Mutations in a minibinder designed against UPF0251 protein KJ732_01605

The target was UPF0251 protein KJ732_01605 from a Margulisiibacteriota bacterium.

Target sequence: MTRAGGRMVRPRKSRYLSPYVRDHFFSPRGVPRTALQIADLKGDEVEAMRLCDREELEQVAAGRRMGISRPTVQRLLYSGRKKVVDALIEGKAIQITFPKYISFHQKRG

Starting binder sequence: EERRRRGNYTIELRVERVSDDTLRLAFIVWDEDRPIFVQRVETPDEDELVRAAIDFVVAAYAFIFEEEEEQ

Predicted structure:
């Protein structure tokens, strides 16, 4: 278990799941969450944001950690941040897809 | 148990103005219809909401990876 903050690994309460929150998050017609525009957030985009936006590494250092170039880190940050901001402001959903298929091949026991 | 579950989790962000000086962000990760990760923050500052959203995305991603790896 990584020590990414070390607390609150699981949801504590579901009070934020009260019947309805208005505006663009909860369509007045009860549109399912999957009916919203969806941004597909990729694992490398999240990792770049973790290293640069949360851990505050310089892009070069993040690139070394990820095994990619600084320009690639910059592209991932731009793309990932845009998806999060768009979802926040425009009420889009974000979909996260597991990259575990590749990790599974590398994690032999 | 060689097969890992390939899954799509949906992140829902809910932003509302609660008062003149307070914005609320609710961050929910859904596994189909089941909420598996829920966070909330209230702040007067939209920039704080953006930072919080990014932090919650990172935390949710780590949470999902840690759960899948430990099975």
């Amino acid at each position: 278990m990584t020590r990414a903050g070390g607390r609150m690994v699981r949801p504590r309460k579901s009070r934020y799941l009260s019947p309805y929150v208005r505006d663009h998050f909860f369509s007045p017609r009860g549109v399912p969450r999957t009916a919203l525009q969806i941004a597909d957030l990729k694992g490398d985009e999240v990792e770049a944001m973790r290293l640069c936006d949360r851990e505050e590494l310089e892009q070069v250092a993040a690139g070394r950690r990820m095994g990619i170039s600084r320009p690639t880190v910059q592209r991932l940050l731009y793309s990932g941040r845009k998806k999060v901001v768009d979802a926040l402001i425009e009420g889009k959903a974000i979909q996260i897809t597991f990259p575990k298929y590749i990790s599974f091949h590398q994690k032999r026991g | 148990e060689e097969r890992r579950r390939r899954g799509n989790y949906t992140i829902e962000l809910r932003v509302e103005r609660v008062s003149d000086d307070t914005l609320r962000l609710a961050f929910i990760v859904w596994d189909e219809d089941r909420p598996i990760f829920v966070q909330r923050v209230e702040t007067p500052d939209e920039d704080e909401l953006v930072r919080a959203a990014i932090d919650f995305v990172v935390a949710a991603y780590a949470f999902i990876f840690e759960e899948e790896e430990e099975q």

Nothing here rests on measurement, as all structures and all effects on binding were predicted by computation.

The first variant of the starting design, the initial baseline, carried E66T at a position in the binder's helix that made no consistent contact with the target. Predicted affinity was essentially unchanged, and the mutation was not kept. T66 likewise found no partner. The binder shifted, bringing its L13 against target I94, while its F65 replaced Y9 and I64 against target F98.

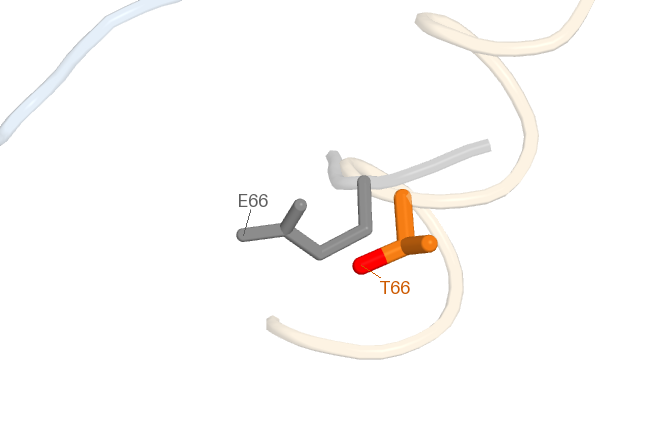
E66T with the old binder overlaid on the new pose, the old side chain in gray and the new in orange; no target residues, blue in other close-ups, are near enough to draw. In every panel, a dashed line is a polar contact in that particular model; a bond that most other predictions lack is treated as absent in the text.

E68Q removed the charge from a helix residue that rested against target F98. The variant ranked about level with the baseline and was set aside. Q68 lost that contact, and binder E12 left target R33, suggesting that neither interaction contributed much.

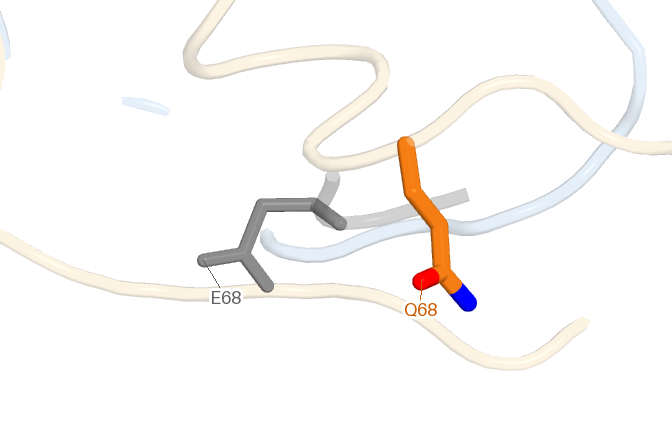
E68Q with the old binder overlaid on the new pose and no target residue close enough to show.

In a binder loop, R6P replaced an arginine that only grazed target F98. Predicted affinity held steady, and R6 was retained. The proline lay against target K100, and binder L25 and V50 reached target L88 and V85, respectively. These added contacts brought no evident advantage.

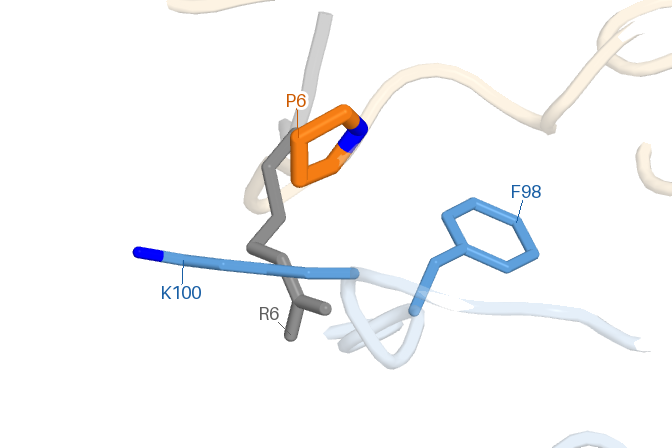
R6P with target F98 and K100, the old binder superimposed on the new pose.

E16N altered a residue in the binder's first strand that had no stable partner on the target. The ranking hardly moved, so the baseline stood. N16 was also unengaged, which probably explained the tolerance. Elsewhere, binder V58 and F65 met target M49 and F98, respectively, and binder E12 parted from target R33.

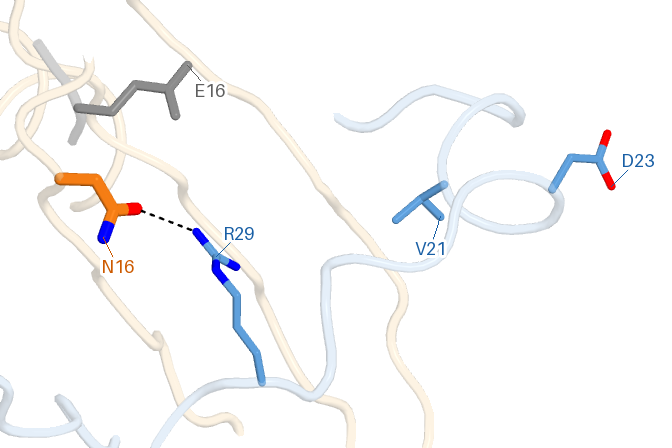
E16N with target V21, D23 and R29.

E66H placed histidine at the helix position where glutamate lacked a lasting target contact. This was neither a better nor a poorer predicted binder, and it was not adopted. H66 stayed free of the target, although binder L13 gained contact with target I94. Together with E66T, this suggested that the side chain at position 66 mattered little.

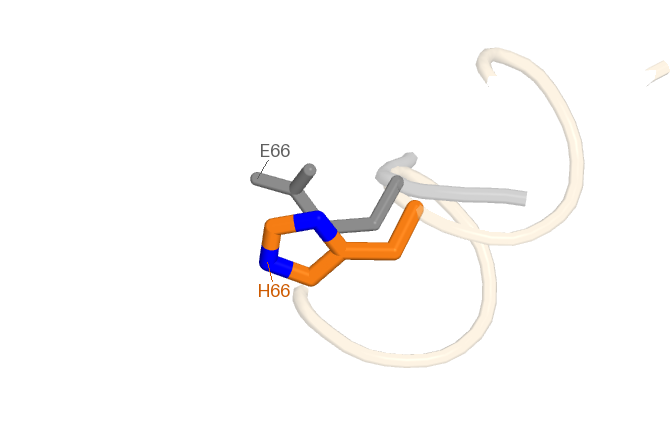
E66H with the old binder superimposed on the new pose and no target residue within drawing range.

Near the binder's C terminus, E70N changed another helix glutamate with no regular target contact. Predicted affinity remained similar, and E70 stayed. N70 appeared equally peripheral to the interface, though a shift in pose brought binder E16 against target F26 and binder V58 against target M49.

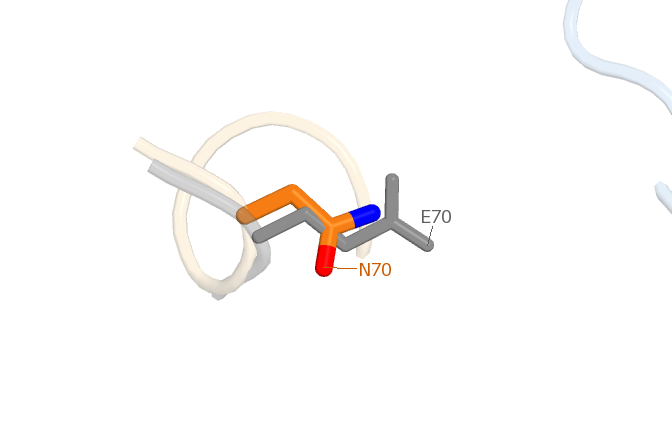
E70N, with the old binder laid over the new pose and no target residue near enough to appear.

L13W enlarged a first-strand leucine that packed against target L88. Predicted affinity decreased, and the mutation was rejected. The variant could not be placed reliably on the target, so its contacts were unknown. One possibility was that the indole ring was too bulky for the space that leucine occupied.

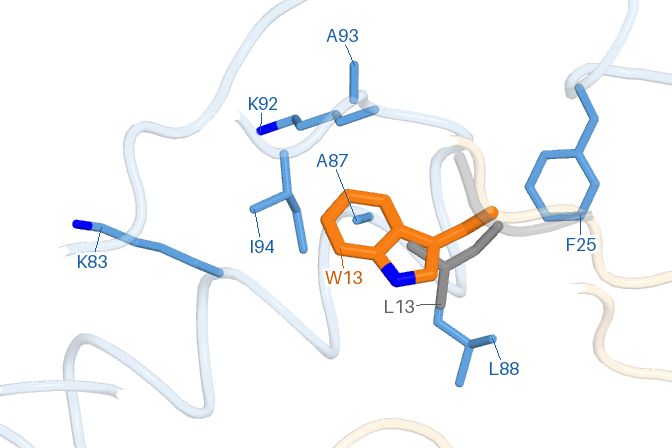
L13W laid onto the earlier design's pose, with target F25, K83, A87, L88, K92, A93 and I94.

F65W substituted a larger aromatic residue for a helix phenylalanine that did not consistently reach the target. The two designs ranked alike, and the baseline was retained. Tryptophan formed no stable contact either, and the only addition was binder V58 against target M49. A larger ring apparently offered nothing here.

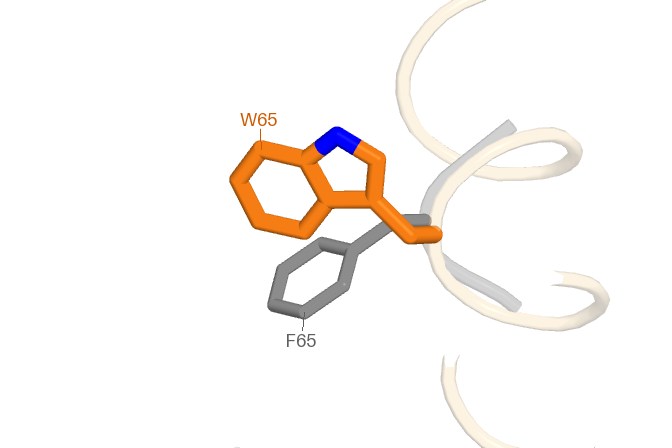
F65W with the old binder overlaid on the new pose; no target residue lies close enough to draw.

E69A shortened a helix glutamate that had no persistent target contact. It had little effect on predicted affinity and was not carried forward. A69 remained outside the interface, consistent with a dispensable side chain. Binder V58 again met target M49, while binder E12 lost target R33.

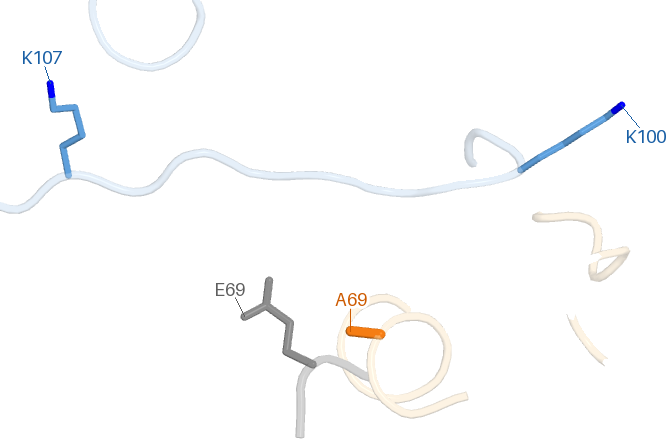
E69A with target K100 and K107.

F65R exchanged the unengaged helix phenylalanine for a long, positively charged residue. Predicted affinity increased, and this variant became the baseline. R65 packed against target F98 in an adjusted pose that separated binder E12 from target R33. Arginine can lay its aliphatic stem or its guanidinium group against an aromatic ring, and its reach and flexibility may have allowed a contact that neither phenylalanine nor tryptophan held reliably.

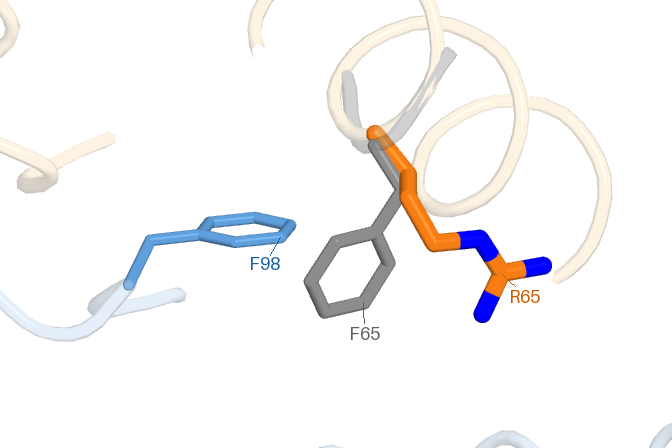
F65R with target F98, the old binder overlaid on the new pose.

On the F65R baseline, L13Q put a polar side chain in place of the strand leucine touching target L88. The result was a poorer predicted binder, which was discarded. Q13 still touched target L88, while binder V57 gained target V84 and binder A26 lost target F25. An amide is costly to remove from water and was probably a poor match for this nonpolar surface.

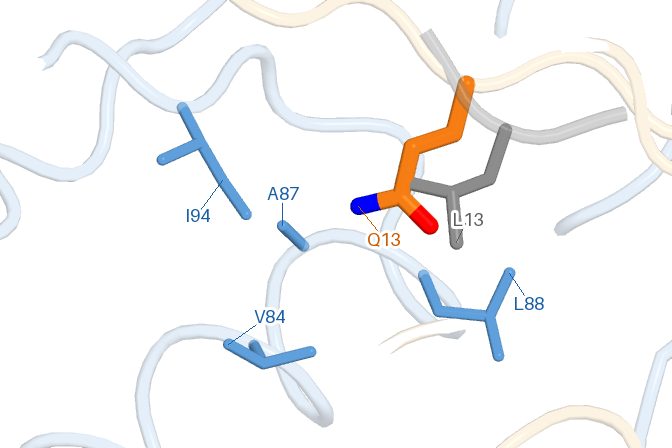
L13Q with target V84, A87, L88 and I94.

N8Q added one methylene group to the first-strand asparagine that formed a hydrogen bond with target T97. Predicted affinity was far lower, so N8 was kept. No dependable bound arrangement emerged, leaving the cause uncertain. Because the flanking binder residues G7 and Y9 paired with the target backbone, the longer side chain may have been unable to position its amide without disturbing that pairing.

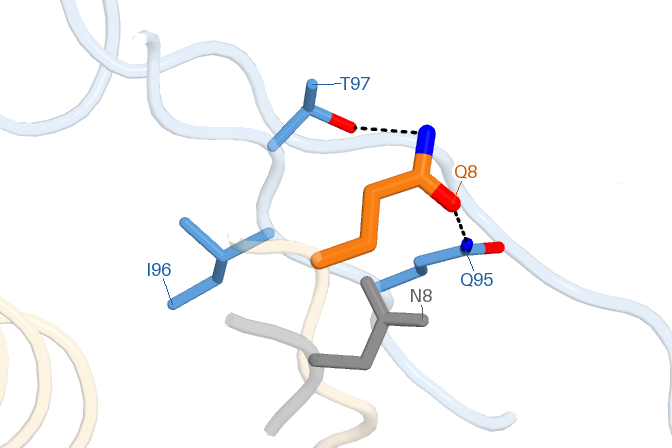
N8Q with target Q95, I96 and T97.

Further along the same strand, T10L replaced a threonine in only marginal contact with target A93, I94 and Q95. The variant ranked better, and T10L joined F65R in the baseline. L10 settled against target I38, A93 and Q95. The longer, nonpolar side chain probably covered a patch beside the paired strands that threonine could scarcely reach.

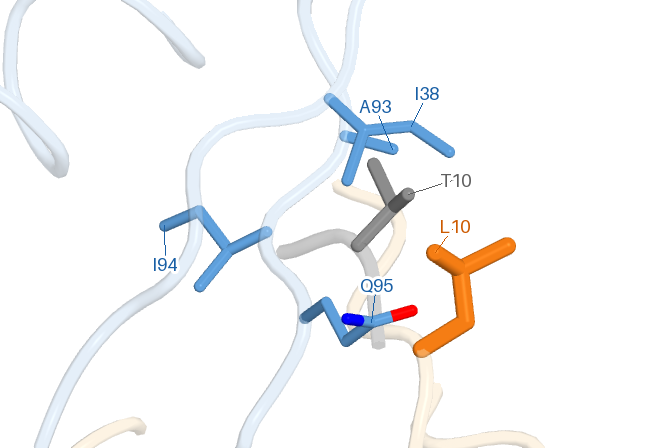
T10L with target I38, A93, I94 and Q95.

L13Q was then tested with L10 present, again replacing the leucine that lay against target L88. Predicted affinity decreased, and the baseline was unchanged. Q13 preserved that contact and binder V57 reached target V84, but binder L10, A53 and I54 lost their respective contacts with target I38, L88 and M49. The polar residue seemed to loosen the surrounding hydrophobic packing.

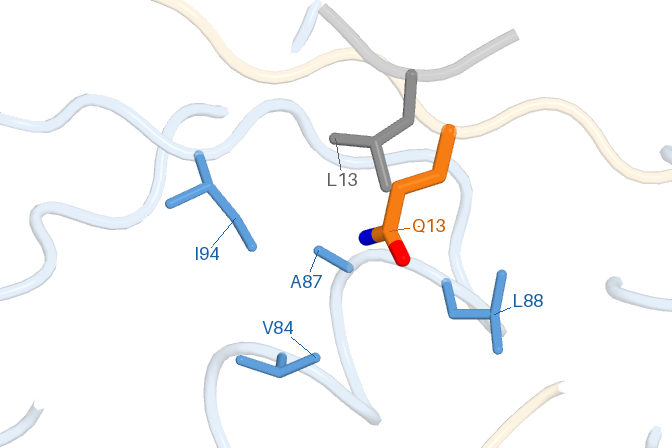
L13Q shown among target V84, A87, L88 and I94.

Y9R changed a first-strand tyrosine whose backbone hydrogen-bonded to that of target I96 and which also leaned on target F98. The mutation was expected to reduce affinity and was dropped. R9 kept the backbone bond but lost the packing, and new contacts of binder L13 with target I94 and binder V50 with target V85 did not compensate. Tyrosine's ring probably suited this site better, so arginine's value near target F98 appeared to depend on its position.

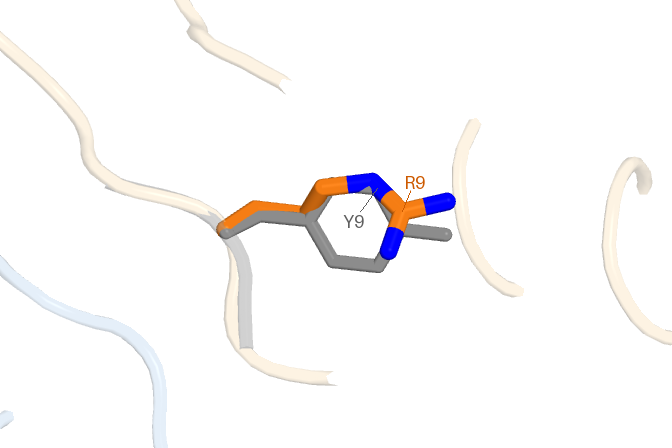
Y9R with the old binder laid over the new pose and no target residue close enough to include.

A59D introduced a negative charge at a helix alanine with no stable target contact. This gave a better predicted binder, which became the baseline with F65R and T10L retained. D59 formed a salt bridge with target R54, and in the shifted pose binder D55 added a salt bridge and a backbone hydrogen bond to the same arginine. The gain likely came from two carboxylates, one helical turn apart, complementing its positive charge.

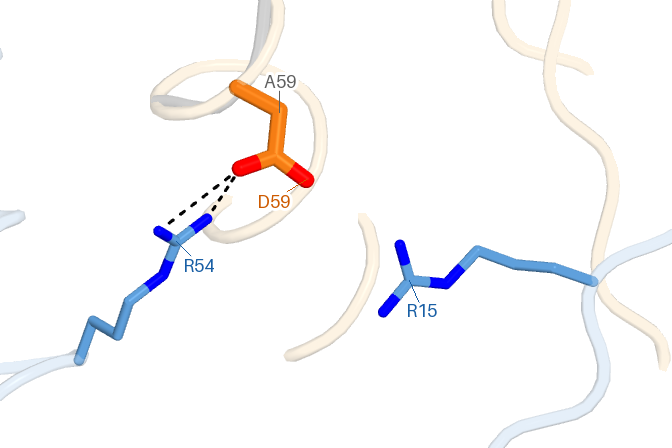
A59D with target R15 and R54, the old binder superimposed on the new pose.

L49F placed an aromatic ring at a helix position where leucine lightly brushed target L88. Predicted affinity decreased sharply, and L49 was retained. F49 also made only glancing contact, while neighboring binder V50 lost its packing against target L88. The ring may have displaced this part of the helix, although the contacts alone did not explain the size of the effect.

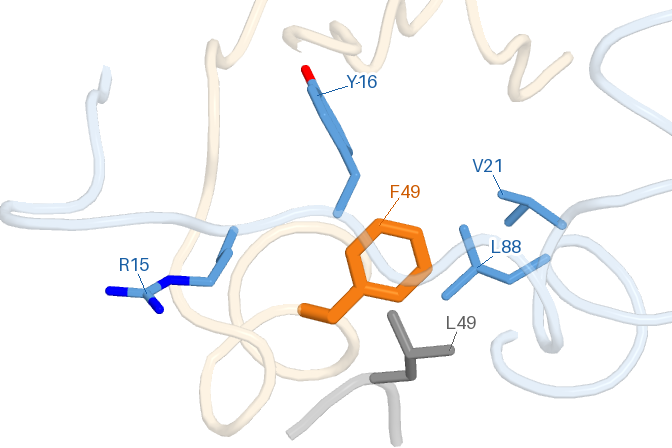
L49F with target R15, Y16, V21 and L88.

L13Q was also made in the baseline containing D59, where the strand leucine still contacted target L88. It ranked worse and was not kept. Q13 remained against target L88, but binder V50 lost contact with that residue. The lost contacts differed among the three backgrounds, which pointed to the polarity of glutamine as the likely common cause.

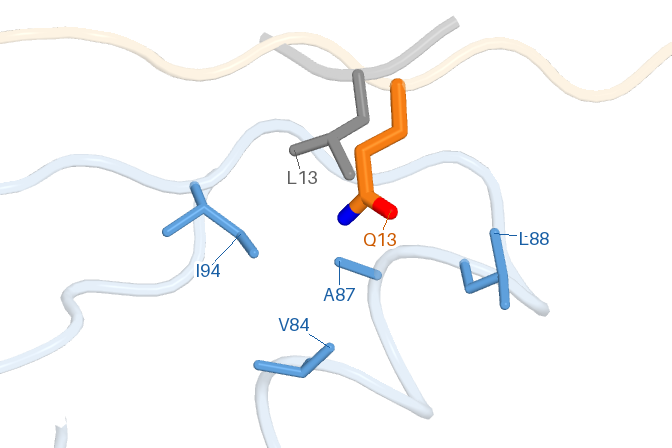
L13Q alongside target V84, A87, L88 and I94.

The best design overall combined T10L, A59D and F65R. It ranked far better than the starting design, and its interface was predicted with confidence.

Final binder sequence: EERRRRGNYLIELRVERVSDDTLRLAFIVWDEDRPIFVQRVETPDEDELVRAAIDFVVDAYAFIREEEEEQ

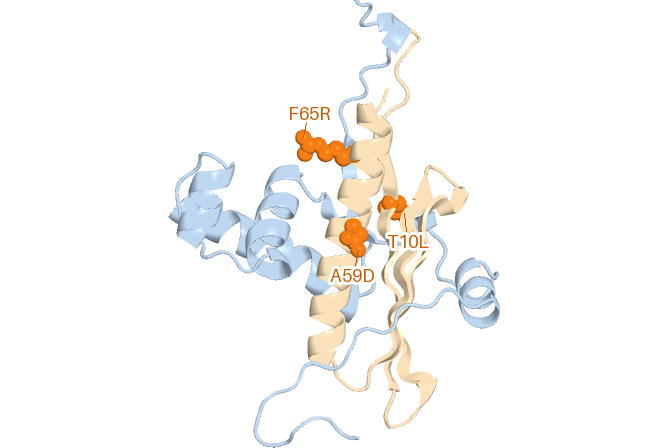
The whole final complex, with the target in pale blue, the binder in pale orange and the side chains that differ from the start as orange spheres.

The predictions favored a binder that paired one strand with the target and laid a helix across the adjoining surface. Binder G7, Y9 and I11 formed backbone hydrogen bonds with target F98, I96 and I94, respectively. Among the residues tried on this strand, the preferred ones were asparagine at position 8 to bond with target T97, tyrosine at 9, leucine at 10 to cover target I38, A93 and Q95, and a medium-sized nonpolar leucine at 13 against target L88.

In the modelled helix, binder V50 and A53 also met target L88, binder I54 and V58 covered the surface around target M49, R50 and V84, and binder Y61 lay against target G43, V46, I96 and F98. These positions were never mutated, so their importance was inferred from contacts alone, as was that of binder R14 against target F25 and V31. The predictions further favored an acidic residue at binder position 59, joining D55 opposite target R54, and arginine over an aromatic residue at 65 beside target F98.

The mutations tried at binder positions 6, 16, 66, 68, 69 and 70 made little predicted difference. The changes to avoid, according to the predictions, were a polar or much bulkier residue at 13, arginine at 9 and, above all, a longer amide at 8 or phenylalanine at 49.